User: How can a nanobody grip a patch of Pseudomonas haloacid dehalogenase where an arginine-rich loop lies beside acidic side chains?

Target: MKTLILDAFGTLIEKRPRRTNPYTSLADAAGVEMRLPFLTRNEPISVLANELNVGFLAPYLERQIKTEIDSFLLYSDVQRTLLEWRGLGFQIAVCSNLAFEYCSAVRGLLPMVNHFIFSCEIGAAKPDPEIYATTCRVLKCRPRDALFIGDSKRADYDGPRAFGIKARLINRGQGELLAHCFPGNC

Starting nanobody: EVQLQASGGGLVQAGGSLRLSCAASGRTFEIVRVAWFRQAPGKEREFVTAINLEIDVGSYTDSVKGRFTISRDNAKNTVYLEMNSLKPEDTAVYYCATATEYRDWYEISESEYDYWGQGTQVTVSS

Here is the predicted structure of the unmutated complex.
């Protein structure tokens, strides 16, 4: 099977230094410690802010999200490499821990990707086995017939491997390219 | 780079108060979050409180909510921790730490605090 499952940020989309984190600011304002559950809600930050009685922050947080989205940039090798892999017959999916507002922006940057599996839409986040199970169901592939590529050891290497998916870490900080992670080069 | 100087610790009776200071120098305009951690003898270091400098809001671990207040003085590049109604279990070395960016997409962990001050001892006697 020719199936590739790719993380988004730090793999396909550049991780830039973040001076703001809207969902962390939401948690801080609401006095809650658990930020990860926001990644499994398929609802905008304004709904979450209202539930937490800090709805007055929603316009500010939404502006910060828009600023982040406007800054998204693919790594320079991504478009060409993904098109080449599709030309070789690979099915390509993105599997990402991602909040509601960012989903359409990520889809828009990656028109060559066959499937997107986002934690907020699934209701489960990496490394929860449920997201890997759902990914394989959507792709109609066996875990052993897929390769997971990402930059997080916990979410993109250990998690997939515990589920039976082959995995390869990519280190963009060390100059690695997607082509370096191609099956048989790892 | 950021350098941190934590101060204000001491010995206090249960029910008493202390104010800790974390003075920052260097590239302080890049700081996005300041936290206090504490480590009691024989225990792992634990989160106490943080201030989000973007929205000027403090967050607190449950055991200190209502008793501790974190604040900042931008003119002095200093963050304060006001500790009231102190209990013997608050005895620990207190460390301040700063983050200059958020590297995890939706989660911040102890490893994302780039710069740490030397500890200041707080001892609460019964």
């Amino acid at each position: 099977m020719k199936t590739l499952i790719l993380d988004a940020f730090g793999t396909l989309i550049e991780k830039r230094p973040r001076r703001t984190n809207p969902y962390t600011s939401l948690a801080d304002a609401a006095g809650v410690e658990m930020r990860l559950p926001f990644l499994t809600r398929n609802e905008p930050i304004s709904v979450l802010a209202n539930e937490l009685n800090v709805g007055f922050l929603a316009p500010y947080l939404e502006r910060q999200i828009k600023t982040e989205i406007d800054s998204f940039l693919l790594y320079s090798d991504v478009q060409r490499t993904l098109l080449e892999w599709r030309g070789l017959g690979f099915q390509i999916a993105v599997c990402s821990n991602l909040a509601f507002e960012y989903c359409s922006a990520v889809r828009g940057l990656l028109p060559m990707v066959n499937h997107f599996i986002f934690s907020c839409e699934i209701g489960a986040a990496k490394p929860d086995p449920e997201i890997y199970a759902t990914t394989c169901r959507v792709l109609k592939c066996r875990p052993r017939d897929a390769l997971f590529i990402g930059d997080s050891k916990r979410a993109d290497y250990d998690g997939p491997r515990a589920f039976g998916i082959k995995a390869r870490l990519i280190n963009r900080g060390q100059g690695e390219l997607l082509a370096h992670c191609f099956p048989g080069n790892c | 780079e950021v350098q941190l100087q934590a101060s204000g610790g001491g010995l206090v009776q249960a029910g008493g108060s202390l104010r800790l200071s974390c003075a920052a120098s260097g590239r302080t305009f890049e700081i996005v979050r300041v936290a206090w951690f504490r480590q009691a003898p024989g225990k792992e270091r634990e989160f106490v409180t943080a201030i989000n400098l973007e929205i000027d809001v403090g967050s607190y671990t449950d055991s200190v909510k209502g008793r501790f207040t974190i604040s900042r003085d931008n003119a002095k590049n200093t963050v304060y921790l006001e500790m009231n109604s102190l209990k013997p279990e608050d005895t620990a070395v207190y460390y301040c730490a700063t983050a200059t960016e958020y590297r995890d997409w939706y989660e911040i962990s102890e490893s994302e605090y780039d710069y740490w001050g030397q500890g200041t001892q707080v001892t609460v006697s019964s």

Reply: It has to accommodate both charges and compensate polar groups for the water they lose. All structures and binding changes here come from a computational assessment of predicted interfaces, not from measurement. Numbering runs sequentially along each chain, without an antibody scheme.

User: What comes of phenylalanine 29 to serine, glutamate 54 to asparagine, tyrosine 102 to tryptophan and glutamate 107 to arginine?

Reply: This variant is favored by the calculation and becomes the current lead. In CDR3, Trp102 keeps the tyrosine's contacts with target Arg18 through Asn21 and Thr24, adding a hydrogen bond to the Arg19 backbone. Arg107 pairs with target Asp28, where glutamate only grazed Arg35. Asn54 retains a backbone bond to target Tyr60 but loses Thr20 and Ser25, while position 29 stays out of contact. The pose also shifts, and no single mutation can be credited.

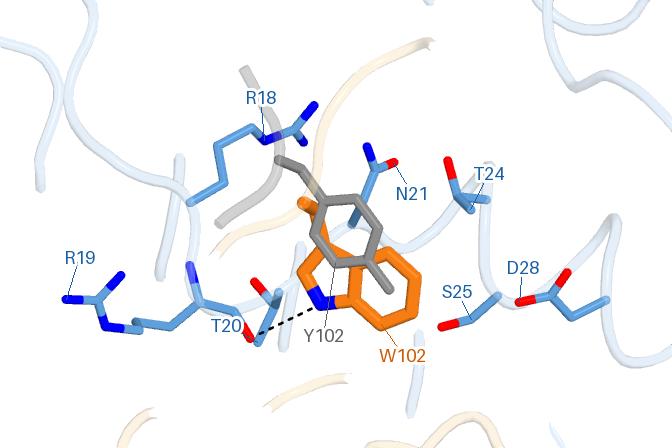
Tyrosine 102 to tryptophan, old side chain gray and new orange, with target residues including Arg18, Arg19 and Thr24 in blue. Dashes in these pictures mark polar contacts in a single prediction; only those that persist from model to model count as bonds in the text.

User: And asparagine 52 to arginine, threonine 100 to glycine, glutamate 101 to aspartate and arginine 107 to aspartate?

Reply: The set is computed to be strongly unfavorable, with no reliable placement. Binder Asn52 and Arg107 both engage target Asp28 in the current lead, so disrupting those bonds may contribute.

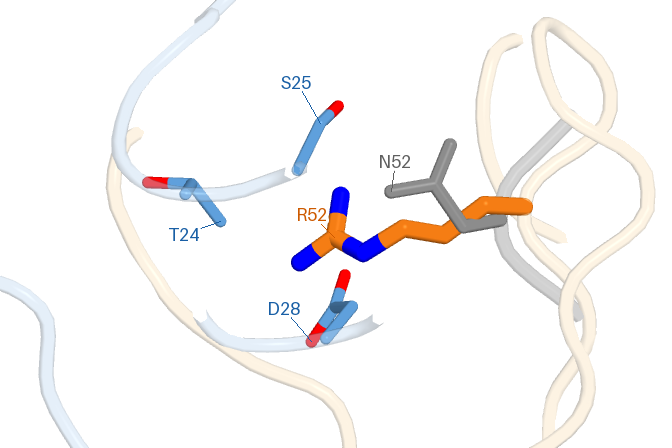
Asparagine 52 to arginine, overlaid on the earlier pose near target Ser25 and Asp28.

User: What about serine 59 to arginine, in CDR2?

Reply: It is computed to be favorable and is carried forward. Serine has no lasting contact, whereas arginine reaches target Gly31, forms a salt bridge with Asp28 and bonds to the target's Val32 backbone. That apparently outweighs binder Arg33 losing its bridge to Asp28.

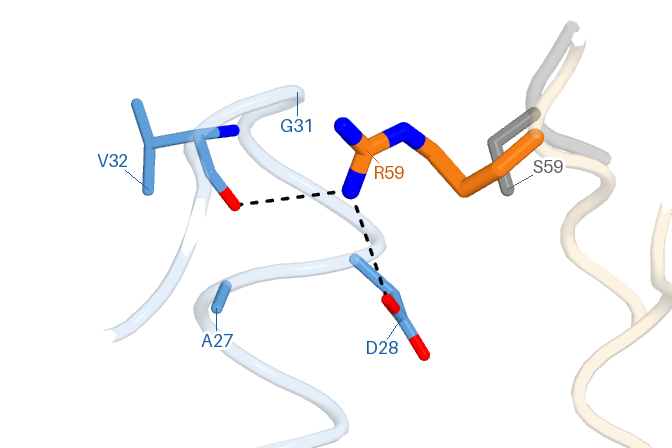
Serine 59 to arginine, with target Asp28, Gly31 and Val32.

User: Asparagine 52 to leucine, arginine 59 to lysine, tyrosine 106 to phenylalanine and arginine 107 to tyrosine?

Reply: Together they are heavily disfavored by the calculation, and the pose is uncertain. Leucine cannot reproduce Asn52's hydrogen bonds to target Ser25 and Asp28, one possible cause among several.

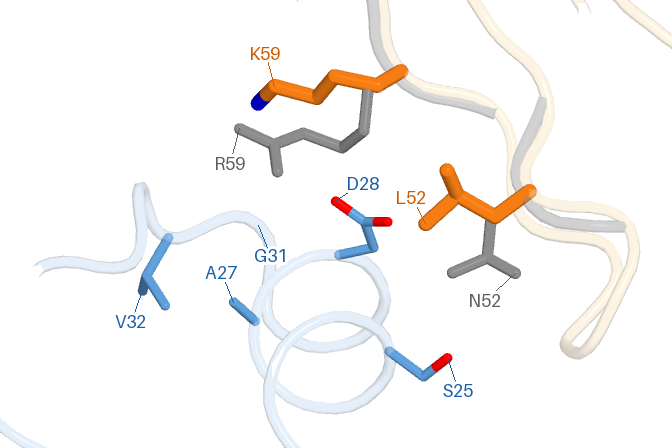
Arginine 59 to lysine and asparagine 52 to leucine, overlaid on the earlier pose near target Ser25 and Asp28.

User: How does tryptophan 102 to serine fare?

Reply: It is computed to be very unfavorable. The backbone bond to target Arg18 survives, but packing shrinks to Asn21 alone, suggesting that the ring's broad coverage of the loop matters.

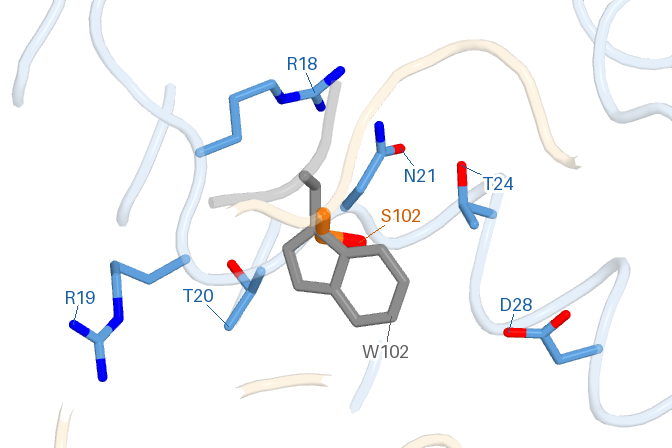
Tryptophan 102 to serine, beside target Arg18 through Asn21.

User: And arginine 59 to tyrosine?

Reply: This is strongly disfavored by the calculation. Tyrosine merely brushes target Glu33, giving up the Asp28 salt bridge and neighboring contacts. Binder Glu30 also loses target Arg19.

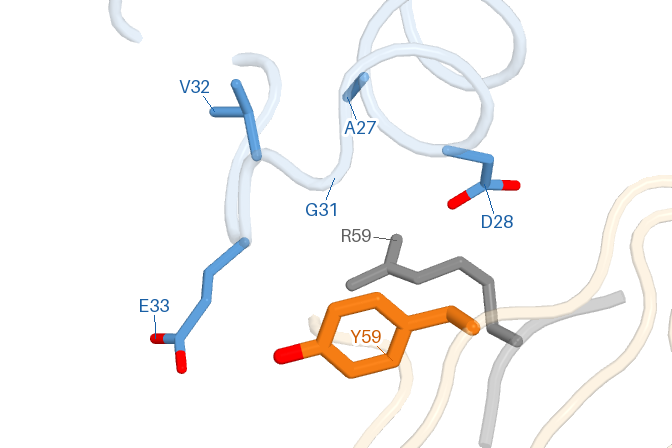
Arginine 59 to tyrosine, with target Asp28, Gly31 and Glu33.

User: Arginine 33 to glutamate, asparagine 52 to serine, threonine 100 to isoleucine and tryptophan 105 to isoleucine?

Reply: The combination is computed to be highly unfavorable. It alters binder Asn52, which bonds to target Ser25 and Asp28, and Trp105, which rests against target Met34 and Arg35. Without a dependable structure, the cause stays unresolved.

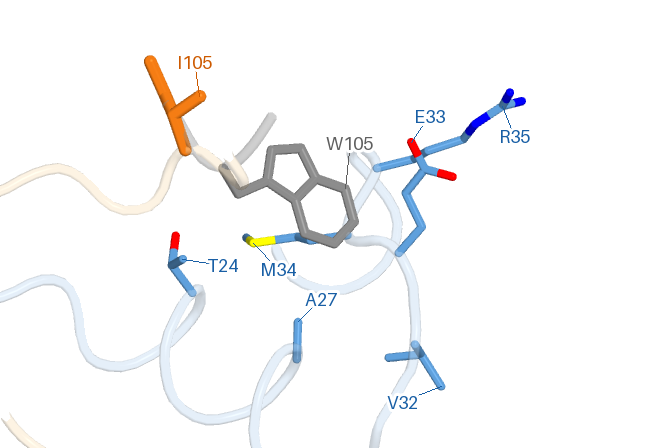
Tryptophan 105 to isoleucine, overlaid on the earlier pose near target Met34 and Arg35.

User: What does threonine 100 to valine do?

Reply: It is computed to be about neutral, so threonine stays. This CDR3 position bonds to target Arg19 through its backbone, which valine does too.

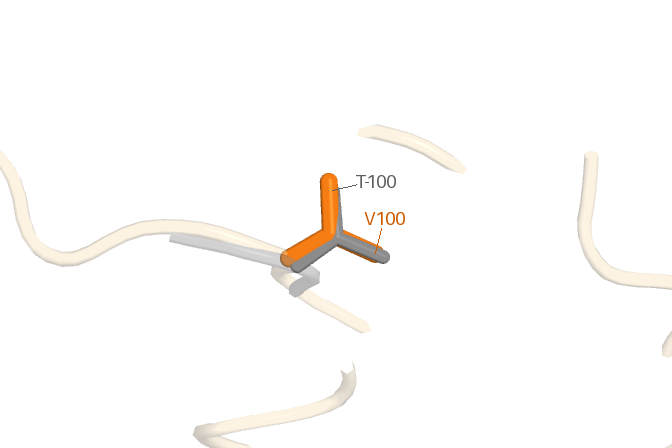
Threonine 100 to valine, with no target residue near enough to draw.

User: And tryptophan 105 to glycine?

Reply: Glycine is favored by the calculation and joins the current lead. Its position loses contact with target Met34 and Arg35, but binder Tyr106 gains a hydrogen bond to target Glu33. Removing bulk may let CDR3 settle better.

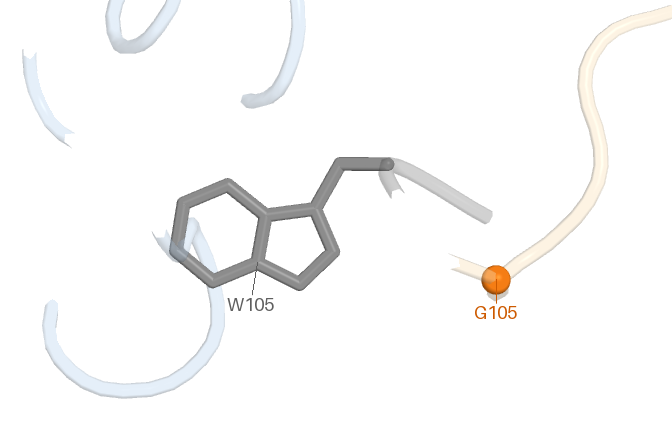
Tryptophan 105 to glycine, the old binder overlaid on the new pose, with no target residue near enough to draw.

User: Valine 32 to tryptophan, in the binder's CDR1?

Reply: That is computed to be markedly unfavorable. Valine lies against target Arg19, whereas tryptophan meets Thr24, and binder Glu30 loses its Arg19 salt bridge. The ring is probably too large here.

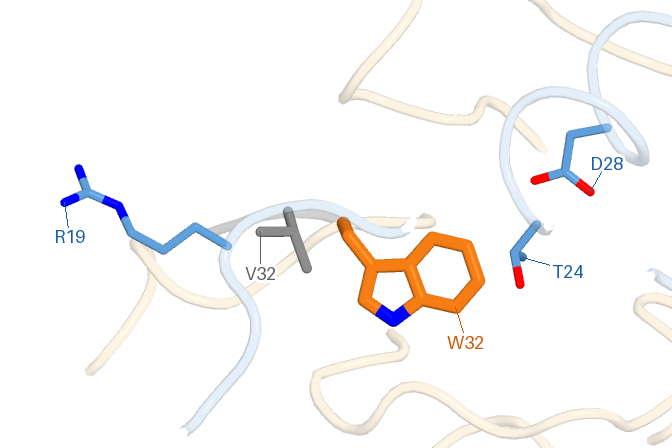
Valine 32 to tryptophan, with target Arg19 and Thr24.

User: What about arginine 59 to tyrosine, now alongside Gly105?

Reply: Again it is strongly disfavored by the calculation. Arginine rests against target Asp28 and Gly31, while tyrosine finds no stable partner. Arg59 has no salt bridge in this lead, so its shape may matter as well as its charge.

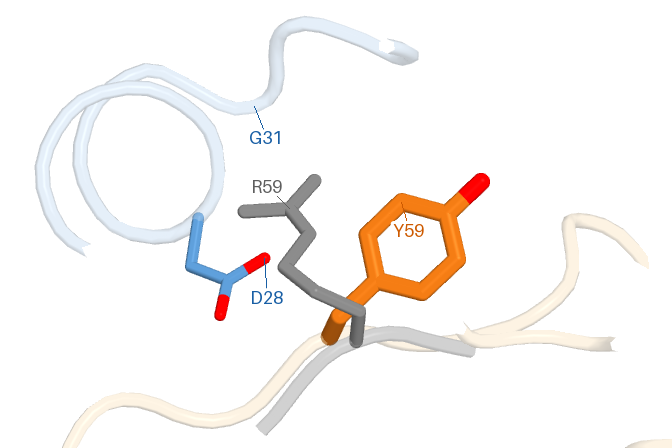
Arginine 59 to tyrosine, beside target Asp28 and Gly31.

User: And tryptophan 102 to glutamate?

Reply: The variant is computed to be unfavorable. Glutamate keeps the backbone bond to target Arg18 but covers only Thr20 and Asn21, and brings negative charge near Asp28. New bonds from binder Asp104 to that loop may soften the loss.

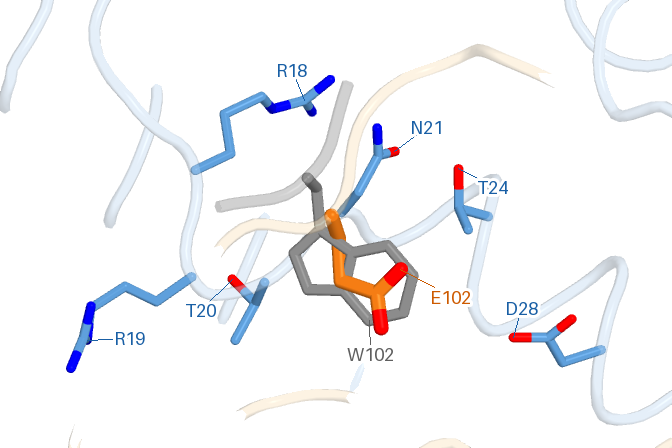
Tryptophan 102 to glutamate, with target Thr20, Asn21 and Asp28.

User: Asparagine 52 to phenylalanine?

Reply: Even alone, this CDR2 mutation is heavily disfavored by the calculation, leaving no trustworthy pose. A bulky nonpolar ring cannot hydrogen-bond to target Ser25 and Asp28, which likely explains it.

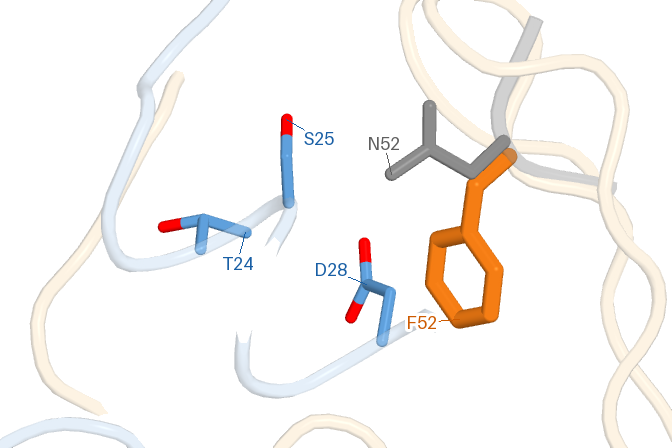
Asparagine 52 to phenylalanine, near target Ser25 and Asp28.

User: Arginine 33 to serine, asparagine 54 to tyrosine, tryptophan 102 to glycine and aspartate 104 to tyrosine?

Reply: This variant is computed to be very unfavorable and cannot be placed reliably. It removes side chains that bridge to target Asp28 and Arg35 and that cover the loop, so the blame cannot be divided.

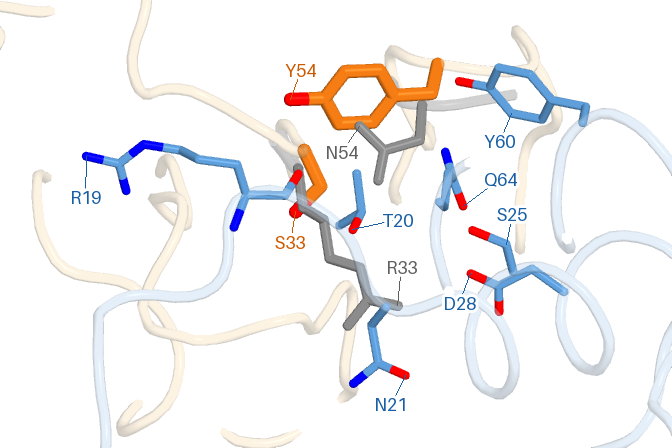
Asparagine 54 to tyrosine and arginine 33 to serine, overlaid on the earlier pose near target Thr20, Asp28 and Tyr60.

User: How about valine 57 to isoleucine, in CDR2?

Reply: Isoleucine is disfavored by the calculation. Contact moves from target Asp28 to Ala29, and binder Asn54 loses target Arg19 and Thr20. The extra carbon may nudge CDR2 aside.

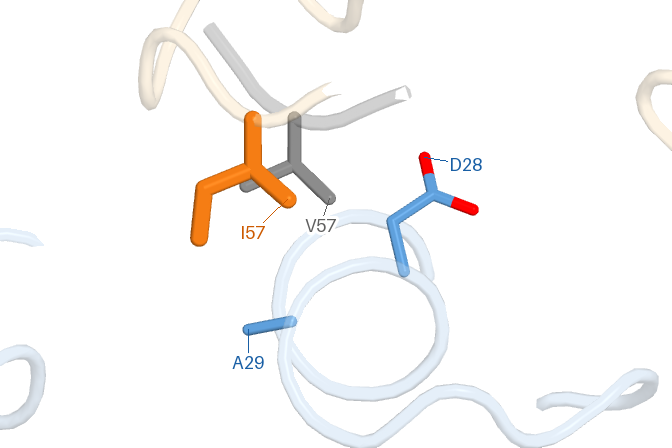
Valine 57 to isoleucine, with target Asp28 and Ala29.

User: And arginine 33 to serine by itself?

Reply: It is computed to be unfavorable. Short, neutral serine loses this CDR1 position's salt bridge to target Asp28, and binder Tyr106 lets go of target Glu33.

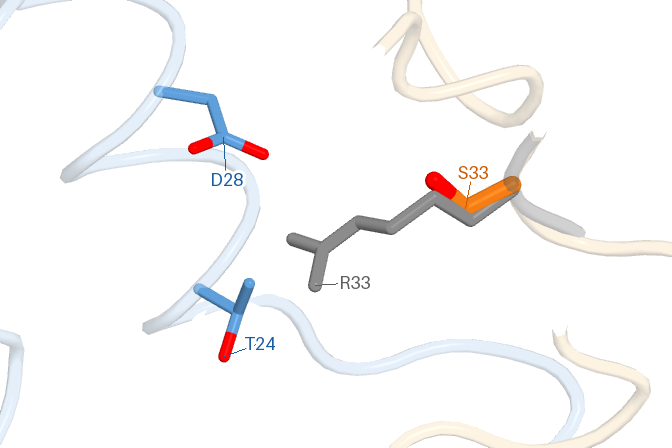
Arginine 33 to serine, near target Thr24 and Asp28.

User: Glutamate 30 to methionine, asparagine 52 to tyrosine, arginine 59 to lysine and arginine 107 to tyrosine?

Reply: These are strongly disfavored by the calculation, with no clear binding mode. Plausible causes include replacing Asn52 and losing the salt bridges from Glu30 to target Arg19 and from Arg107 to target Asp28 and Glu33.

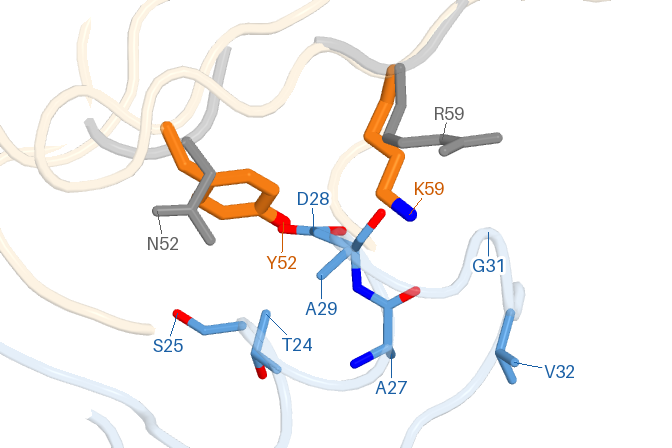
Arginine 59 to lysine and asparagine 52 to tyrosine, overlaid on the earlier pose near target Ser25, Asp28 and Gly31.

User: Which design is best overall, and what does this target want?

Reply: The current lead, computed to be far more favorable than the start, carries Ser29, Asn54, Arg59, Trp102, Gly105 and Arg107: EVQLQASGGGLVQAGGSLRLSCAASGRTSEIVRVAWFRQAPGKEREFVTAINLNIDVGRYTDSVKGRFTISRDNAKNTVYLEMNSLKPEDTAVYYCATATEWRDGYRISESEYDYWGQGTQVTVSS

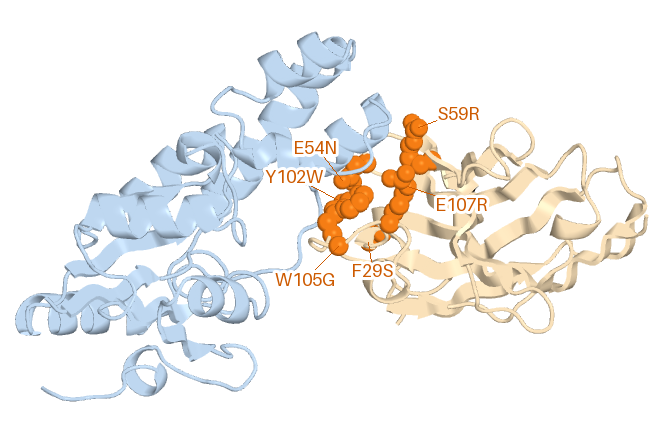
The final complex, target pale blue and binder pale orange, with mutated side chains as orange spheres.

Along the target's basic loop, the predictions favor a large aromatic at binder position 102, with compact Val32 and acidic Glu30 against target Arg19. Around target Asp28, they favor small, polar Asn52, valine at 57 and arginines at 33 and 59. Arg107 fits that acidic patch too, though no variant isolates it. Position 100 works through its backbone and tolerates valine, while 105 does better as glycine than as tryptophan. The predictions argue against extra bulk at binder positions 32, 52 and 57, tyrosine at 59, serine at 33, and a small or acidic residue at 102.